# Recognition of a Bacteroidota plasmid stabilization protein by a nanobody

A phenylalanine on a β-strand marks this site on a plasmid stabilization protein from Bacteroidota. Isoleucines and other aliphatic residues from nearby strands and loops join its ring in a hydrophobic surface, interspersed with charged side chains and exposed backbone. A nanobody (VHH) meets this surface with all three of its binding loops, CDR1, CDR2 and CDR3.

Target sequence: MVKRKIEWSSQSKADLSNILEFFYIRNGSKTYSNKLNSKLRKAIRLLSKHPLIGIQSDVENIRAIIEGDYAIFYQIVEGTIRIITIWDCRQNPDNLTIKK

Starting nanobody: EVQLVESGGGLVQPGGSLRLSCAASGRTISTYFLAWYRQAPGKGRELVAGISAEGATRYADSVKGRFTISRDNAKNTLYLQMNSLRPEDTAVYYCAAYRLPVRLGDGITLDLTSYWGQGTLVTVSS

Co-folded model of the target and the binder:
Amino acid sequence: MVKRKIEWSSQSKADLSNILEFFYIRNGSKTYSNKLNSKLRKAIRLLSKHPLIGIQSDVENIRAIIEGDYAIFYQIVEGTIRIITIWDCRQNPDNLTIKK
Amino acid sequence: EVQLVESGGGLVQPGGSLRLSCAASGRTISTYFLAWYRQAPGKGRELVAGISAEGATRYADSVKGRFTISRDNAKNTLYLQMNSLRPEDTAVYYCAAYRLPVRLGDGITLDLTSYWGQGTLVTVSS
């Protein structure tokens, strides 16, 4: 079985940092942020070997995986899983727009 | 519109088995990601198992090796076979279906759409 590499977009790195910082500030400790970071990264690592476990979209090669209250949008490309963005399903129920 | 109705819950002794069903109506669900979630009293809803349109599966660590998710697209139905049940598996079990339909315009807009059943209670107790 061929593992695909995980590449994080600039947007997805910022999304994760912002999510973790929000809970650190709100809770006054890193406990929840560290647990959430571990869960999100574990979910992303599954995509390396199992890219088709996510929710199919009408855009070829773009999918999402749900972890807790977050949707992790990713793109399947040759040799690579590109993490596009991490979206808070509770905070913004509106659509996500991806420019071509 | 998709409507989801769970069945097969009930009271079972520890070590027992149950098979949950989730019948979908309104649309065929063959292209949907399907999942079972559960919610125990006083706890948040957690993913139990998911199955993609292509048949790839994902399980919570707590149920691996004991539960099996499957789908029958011809019957428009999702299943959860639960074996070696434990008191900790006591919860209301929910069926969920997800799609990402697209709208075209200045860019590509993805709409995360989900449908949920009303739940079926599973109680594991002597």

All structures and effects on binding described here come from computational prediction, and none from measurement. Residues are numbered sequentially along each chain, without an antibody numbering scheme. Each variant is made from and compared with the reference, meaning the best design so far, which at first is the starting nanobody.

## R58N/L110M

In CDR2, Arg58 lies against target Leu46, hydrogen-bonds to the backbone of Ile66 and forms a salt bridge with Glu67. In CDR3, Leu110 touches target Phe73 and Ile98 and shares a backbone hydrogen bond with Leu96. Changing them to asparagine and methionine is predicted to diminish binding greatly, and the nanobody can no longer be placed reliably. Asparagine lacks the reach and charge for the salt bridge, a plausible cause, although the flexible methionine may also contribute.

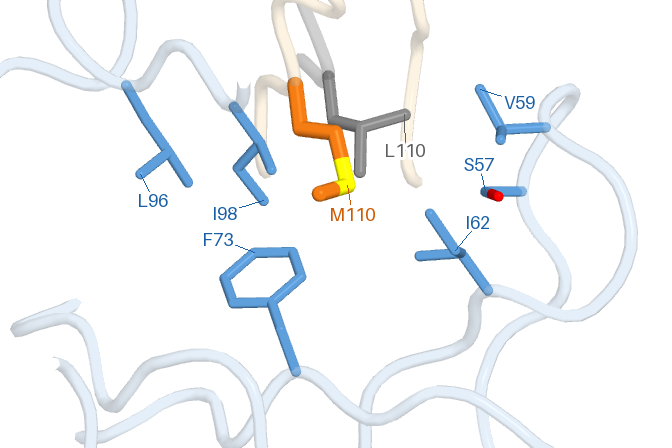
The L110M substitution, with the old side chain in gray, the new one in orange and target residues, including Phe73, Leu96 and Ile98, in blue. The close-ups each come from a single predicted structure, whose polar contacts are dashed; a bond that most other predictions lack is treated as absent in the text.

## L110F/L112Y

Two CDR3 leucines become aromatic: Leu110, beside target Phe73 and Ile98, and Leu112, which rests on target Ile66. The variant comes out far behind in the prediction. It yields no trustworthy binding geometry, so its contacts cannot be read. One or both rings may be hard to accommodate, but this pair alone cannot say which.

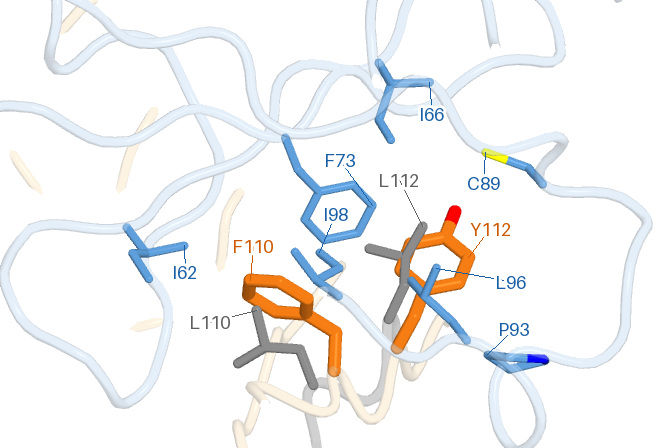
L110F and L112Y among target residues including Ile66, Phe73 and Ile98.

## F33Y/G107T

Phe33 in CDR1 leans on target Ile55, while Gly107 in CDR3 only grazes target Thr97 and Ile98. With tyrosine and threonine in their places, the modelled interaction gets stronger, and this variant becomes the reference.

Tyr33 keeps the Ile55 contact and extends to target Gly54, and Thr107 lies against target Thr97 and Lys99. Some packing elsewhere is lost, including that of binder Arg58 on target Leu46. Both substitutions add surface where target residues are within reach, so either could account for the gain.

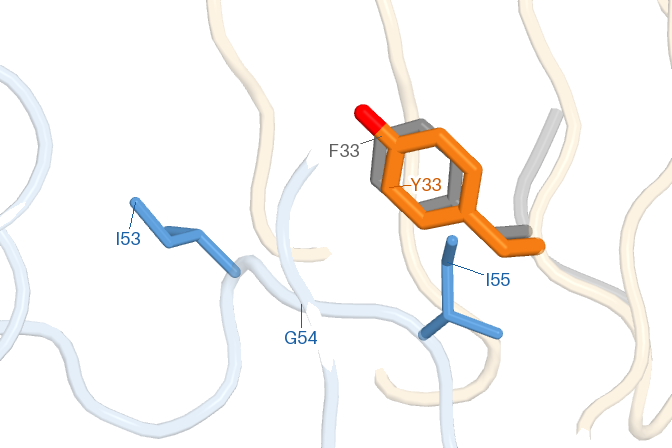
F33Y beside target Ile53, Gly54 and Ile55.

## T109H/L110F

Histidine replaces Thr109, which touches target Asn95, and phenylalanine replaces Leu110, which sits among target Phe73, Leu96 and Ile98. The result is a better predicted binder, and both substitutions are carried forward.

His109 hydrogen-bonds to target Thr97. Phe110 gives up the backbone bond to Leu96 but retains Phe73 and Ile98 and reaches the target strand residues Ile84 and Thr85. The ring plausibly fills this hydrophobic region more fully, though its share of the gain is not isolated. Since phenylalanine is acceptable here, suspicion for the L110F/L112Y loss shifts toward Tyr112.

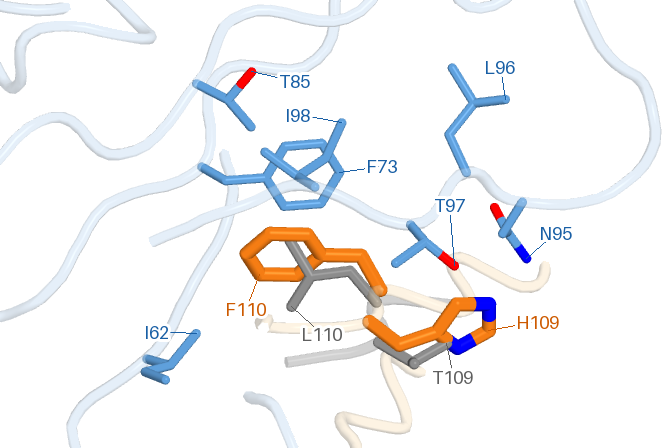
L110F and T109H with target residues including Phe73, Thr85, Thr97 and Ile98.

## Y98H/D111E

Binder Tyr98, in CDR3, spans target Ile55 and Ile66, whereas Asp111 has no lasting partner on the target. Exchanging them for histidine and glutamate brings a large predicted loss. His98 holds only Ile55, and Glu111 merely brushes target Pro93. The smaller, more polar ring probably covers the two isoleucines poorly, although an effect of Glu111 on the loop cannot be excluded.

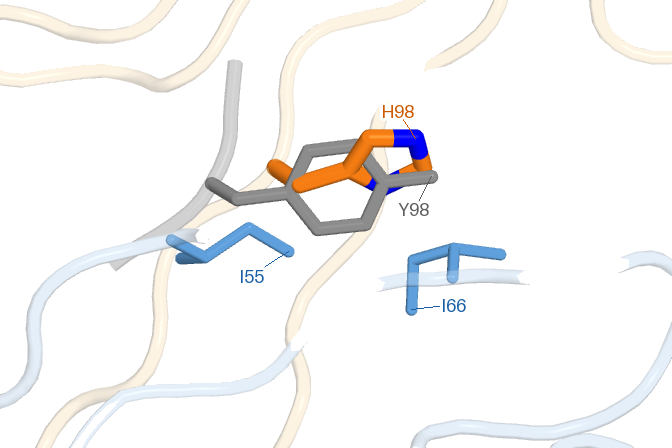
Y98H next to target Ile55 and Ile66.

## H109L

This substitution puts leucine in place of His109, the hydrogen-bond partner of target Thr97. The modelled interaction gets weaker. Leu109 still touches Thr97, but its hydrocarbon side chain cannot make the bond, and neighboring Phe110 loses target Ile84. The position seems to benefit from a suitable polar partner for the threonine.

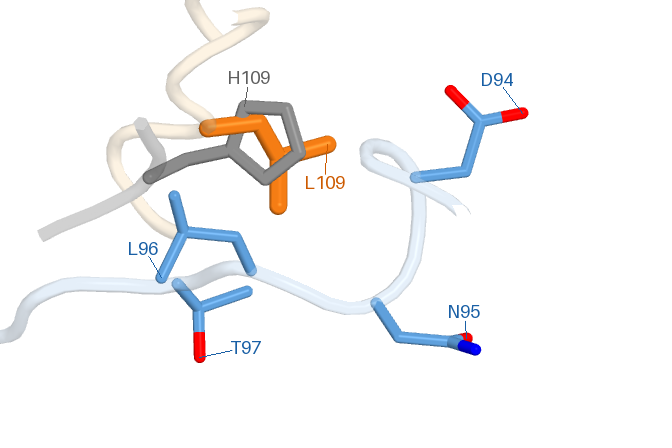
H109L alongside target Asp94, Asn95, Leu96 and Thr97.

## G105S

Gly105 in CDR3, which hydrogen-bonds through its backbone to target Lys100, becomes serine. Predicted binding stays about the same, and the reference keeps glycine. Ser105 makes the same bond, as is reasonable for an interaction that needs no side chain from the binder.

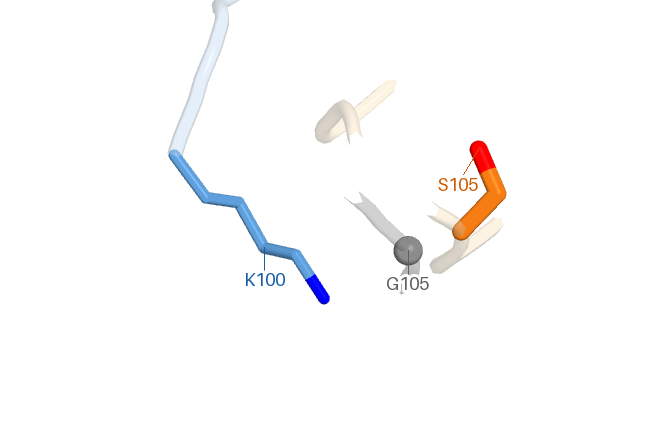
G105S near target Lys100.

## L112Y

In the current reference, Leu112 nestles against target Ile55, Phe73 and Trp87. Tyrosine at this position, with no other change, makes a much poorer predicted binder.

Tyr112 keeps Trp87 but trades Ile55 and Phe73 for target Ile66 and Cys89, while binder Phe110 loses target Ile84. The long, rigid side chain apparently cannot sit where leucine does and disturbs the packing around Phe73. This also supports a role for Tyr112 in the earlier L110F/L112Y result.

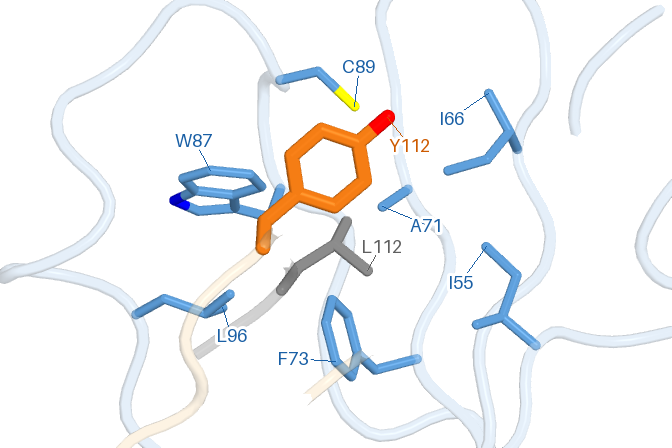
L112Y amid target residues including Ile55, Ile66, Phe73, Trp87 and Cys89.

## Y98E/I108Y

Glutamate replaces binder Tyr98 over target Ile55 and Ile66. Tyrosine replaces Ile108, which touches target Lys100 and pairs backbone to backbone with target Ile98. Together they are predicted to diminish binding.

Tyr108 preserves those interactions and adds packing against target Val59, Ile62 and Ile98, but Glu98 loses Ile66. The cost of placing a charge on a hydrophobic patch may outweigh whatever the new ring offers. A residue can gain contacts while the design as a whole falls back.

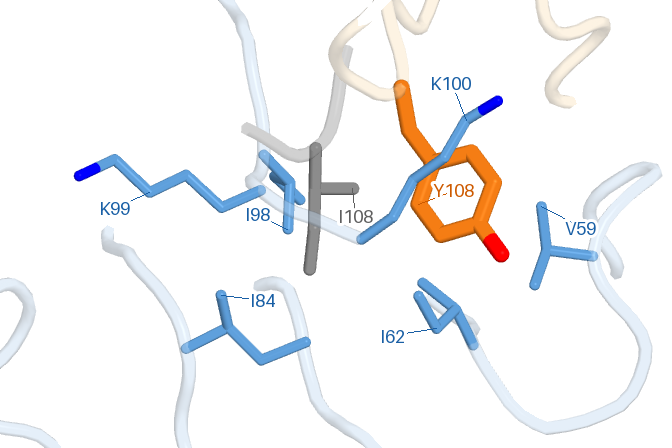
I108Y with target residues including Val59, Ile62, Ile98 and Lys100.

## A53S

Ala53 in CDR2 makes only glancing contact with target Gln56, and serine adds a hydroxyl to it. The variant comes out roughly level in the prediction, so alanine stays. Ser53 is just as loosely engaged with Gln56, suggesting that the hydroxyl finds little to do.

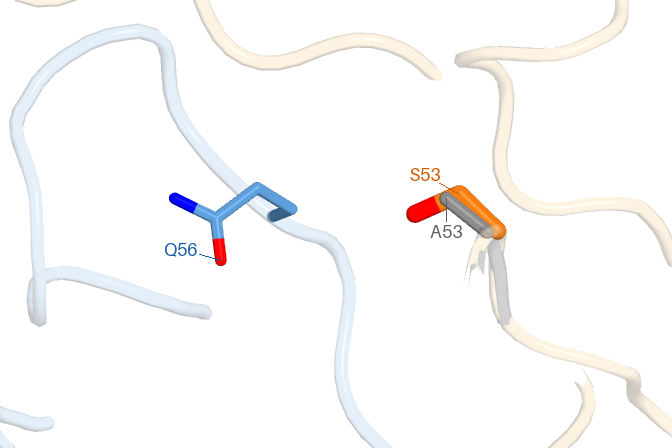
A53S beside target Gln56.

## T107G/F110L

Two positions return to their starting residues: Thr107, which contacts target Lys99, and Phe110, which contacts target Phe73, Ile84, Thr85 and Ile98. The outcome is a predicted loss. Gly107 only skims the target, and Leu110 recovers the backbone bond to target Leu96 but falls short of Ile84 and Thr85. The restored bond apparently does not repay the lost packing, though the two reversions cannot be weighed separately.

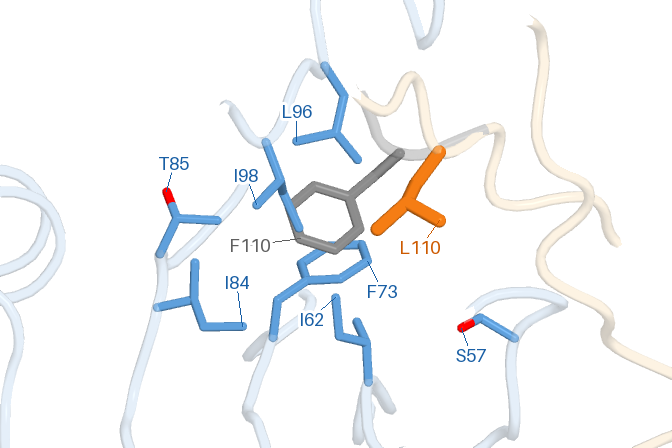
F110L among target residues including Phe73, Ile84, Thr85 and Leu96.

## S52G/F110N

Binder Ser52, in CDR2, hydrogen-bonds to the backbone of target Leu52, and Phe110 occupies the hydrophobic region beside target Phe73. With glycine and asparagine at these positions, the modelled interaction gets far weaker, and no dependable complex emerges. Removing the serine hydroxyl and putting a polar amide among nonpolar side chains could each be costly.

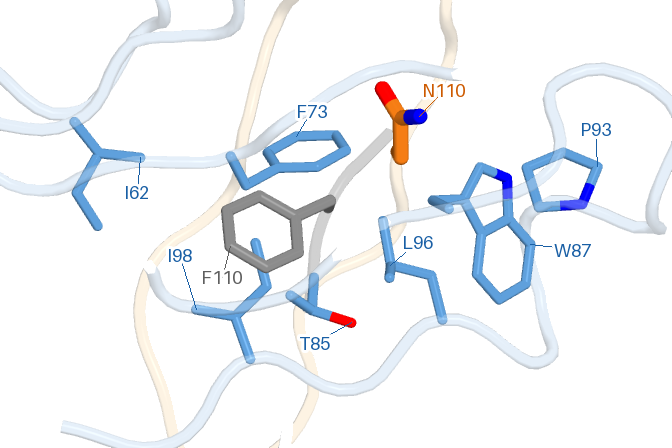
F110N with target residues including Ile62, Phe73, Thr85 and Ile98.

## L100I/H109E

Binder Leu100 touches target Ser57, Arg63 and Phe73 and makes a backbone hydrogen bond with Asp58, while His109 bonds to target Thr97. The variant carrying isoleucine and glutamate comes out behind in the prediction.

Ile100 keeps the backbone bond and exchanges Arg63 for target Ile55 and Ala64. Glu109 touches Thr97 without hydrogen-bonding to it. That echoes H109L and suggests polarity alone is insufficient, although the altered branching at position 100 may matter too.

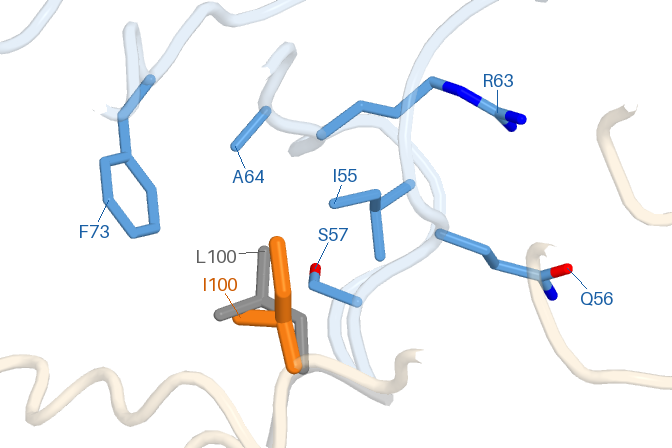
L100I near target residues including Ile55, Ser57, Arg63, Ala64 and Phe73.

## Y33V/F110I

Two aromatic residues give way to β-branched ones: Tyr33, on target Gly54 and Ile55, and Phe110, on target Phe73, Ile84, Thr85 and Ile98. Predicted binding falls steeply, and the nanobody's placement becomes uncertain. Valine and isoleucine are both hydrophobic, so reach or flat shape probably matters at one or both positions.

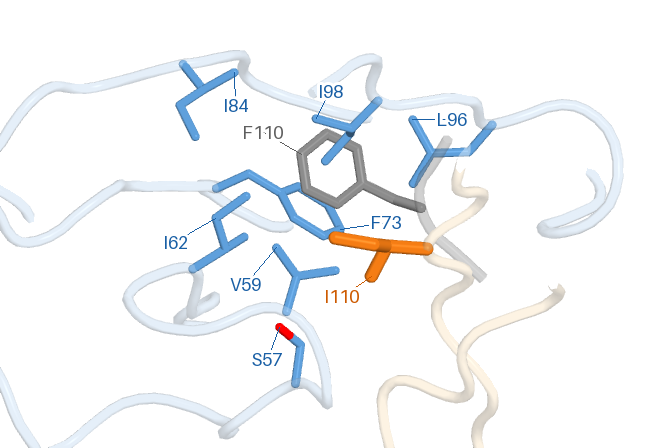
F110I amid target residues including Ile62, Phe73, Ile84 and Ile98.

## P101R

Pro101 in CDR3 lies at the very edge of contact with target Asp58. Substituting arginine is predicted to boost binding, and the variant becomes the reference.

Arg101 settles against Asp58, and binder Ser52 regains contact with target Ile53, although binder Leu100 loses its backbone bond to Asp58. A positive side chain near a carboxylate is a plausible advantage, but no salt bridge is modelled. Release of proline's constraint on the loop may also help.

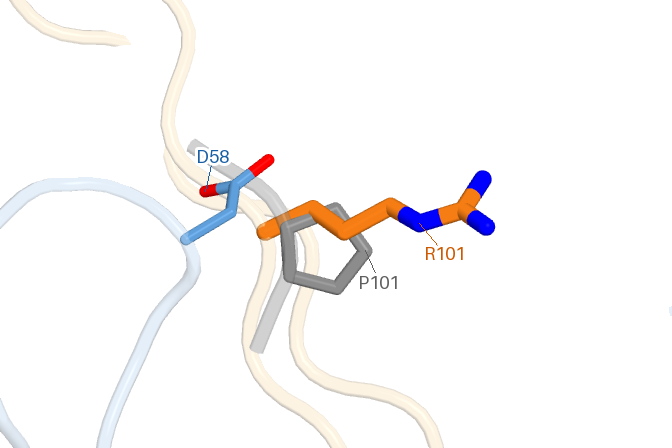
P101R next to target Asp58.

## S52I/S114R

Isoleucine replaces binder Ser52, which bonds to the target Leu52 backbone and touches Ile53. Arginine replaces Ser114, a CDR3 residue without a consistent target contact. This variant is a far poorer predicted binder.

Arg114 reaches target Pro93 and hydrogen-bonds to its backbone. Ile52 still touches Ile53 but loses the serine's bond, and binder Ala56 parts from Ile53. As with S52G/F110N, the result is consistent with a need for a small hydrogen-bonding residue at position 52, though neither variant tests it alone.

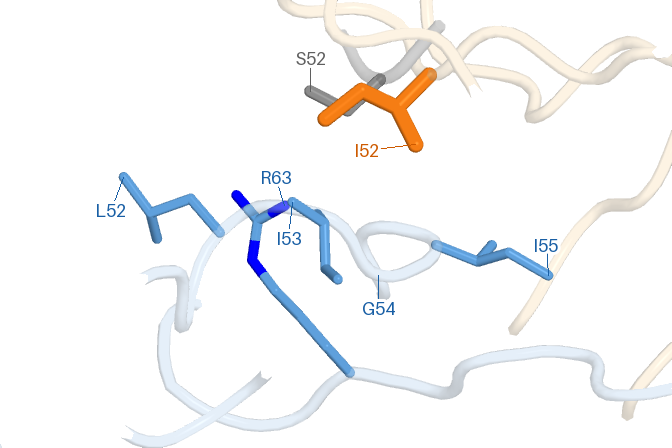
S52I beside target Leu52, Ile53, Gly54, Ile55 and Arg63.

## L100F/F110W

Two binder residues that share target Phe73 are enlarged: Leu100, which also meets target Ser57 and Arg63, and Phe110, which also meets target Ile84 and Thr85. The modelled interaction gets weaker.

Phe100 spreads onto target Ile55, Gln56, Ile62 and Ala64 and restores the backbone bond to Asp58. Trp110 adds target Ile62, Leu96 and Ile98 but loses Thr85. Meanwhile binder Val102 and Leu104 lose target Ile62 and Val59, respectively. Crowding is possible, but the contacts do not clearly explain the loss.

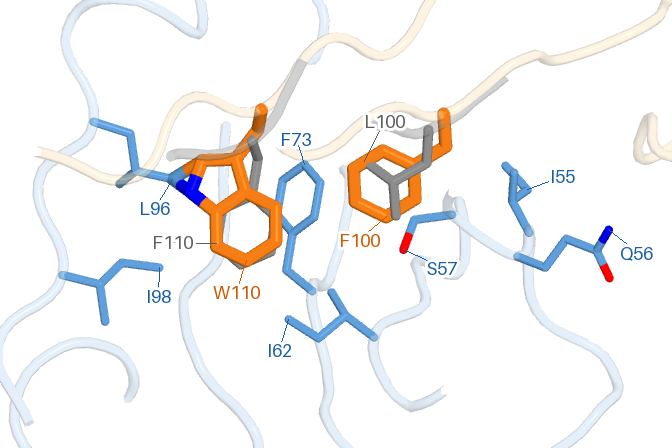
L100F and F110W among target residues including Ile55, Ile62, Phe73 and Leu96.

## Y33I/S114Y

Tyr33, lying over target Gly54 and Ile55, becomes isoleucine, and Ser114, largely free of the target, becomes tyrosine. A large predicted loss follows, with no reliable bound arrangement to inspect. Like Y33V/F110I, this suggests that a β-branched residue stands in poorly for the CDR1 ring, though Tyr114 could also be responsible.

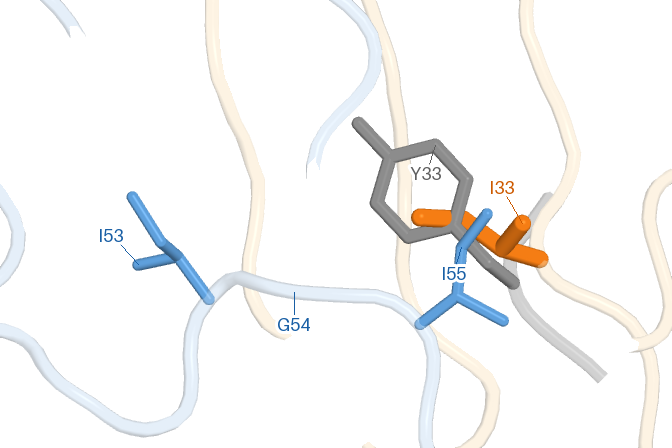
Y33I alongside target Ile53, Gly54 and Ile55.

## The resulting design

The best design of the series is the reference established by P101R. It carries F33Y/P101R/G107T/T109H/L110F and comes out far ahead of the starting nanobody in the prediction, with a confidently modelled interface.

Final nanobody: EVQLVESGGGLVQPGGSLRLSCAASGRTISTYYLAWYRQAPGKGRELVAGISAEGATRYADSVKGRFTISRDNAKNTLYLQMNSLRPEDTAVYYCAAYRLRVRLGDTIHFDLTSYWGQGTLVTVSS

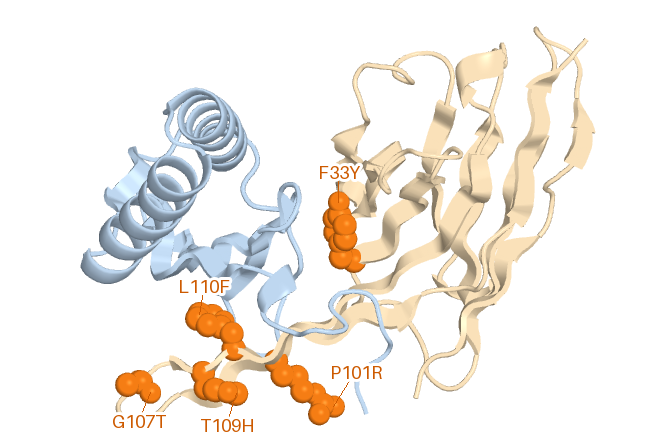
The whole final complex, with the target in pale blue, the binder in pale orange and side chains that differ from the start as orange spheres.

## What this target wants from a binder

The predictions favor closely fitted hydrophobic cover for target Phe73, supplied by binder Leu100, Phe110 and Leu112. Aromatic rings suit the adjoining patch, where binder Tyr33 and Tyr98 share target Ile55 and Tyr98 also reaches Ile66. Binder Val102 and Leu104 extend the packing to target Val59.

Around this core, the favored design matches the target's polar groups. Binder Ser52 bonds to the target Leu52 backbone, binder Glu54 and Arg58 form salt bridges with target Arg63 and Glu67, and binder Arg101 lies against target Asp58. Histidine is preferred to leucine at position 109, although neither His109 nor Thr107 keeps a steady contact in the final model. Binder positions 53 and 105 accept serine with little predicted effect.

The clearest thing to avoid is tyrosine at binder position 112. Evidence from paired substitutions also weighs against β-branched residues at 33, histidine or glutamate at 98, replacing Ser52 or Arg58, giving up the ring at 110, and enlarging 100 and 110 together. On this surface, the predictions favor side chains of matching shape and polarity over those that simply touch more of the target.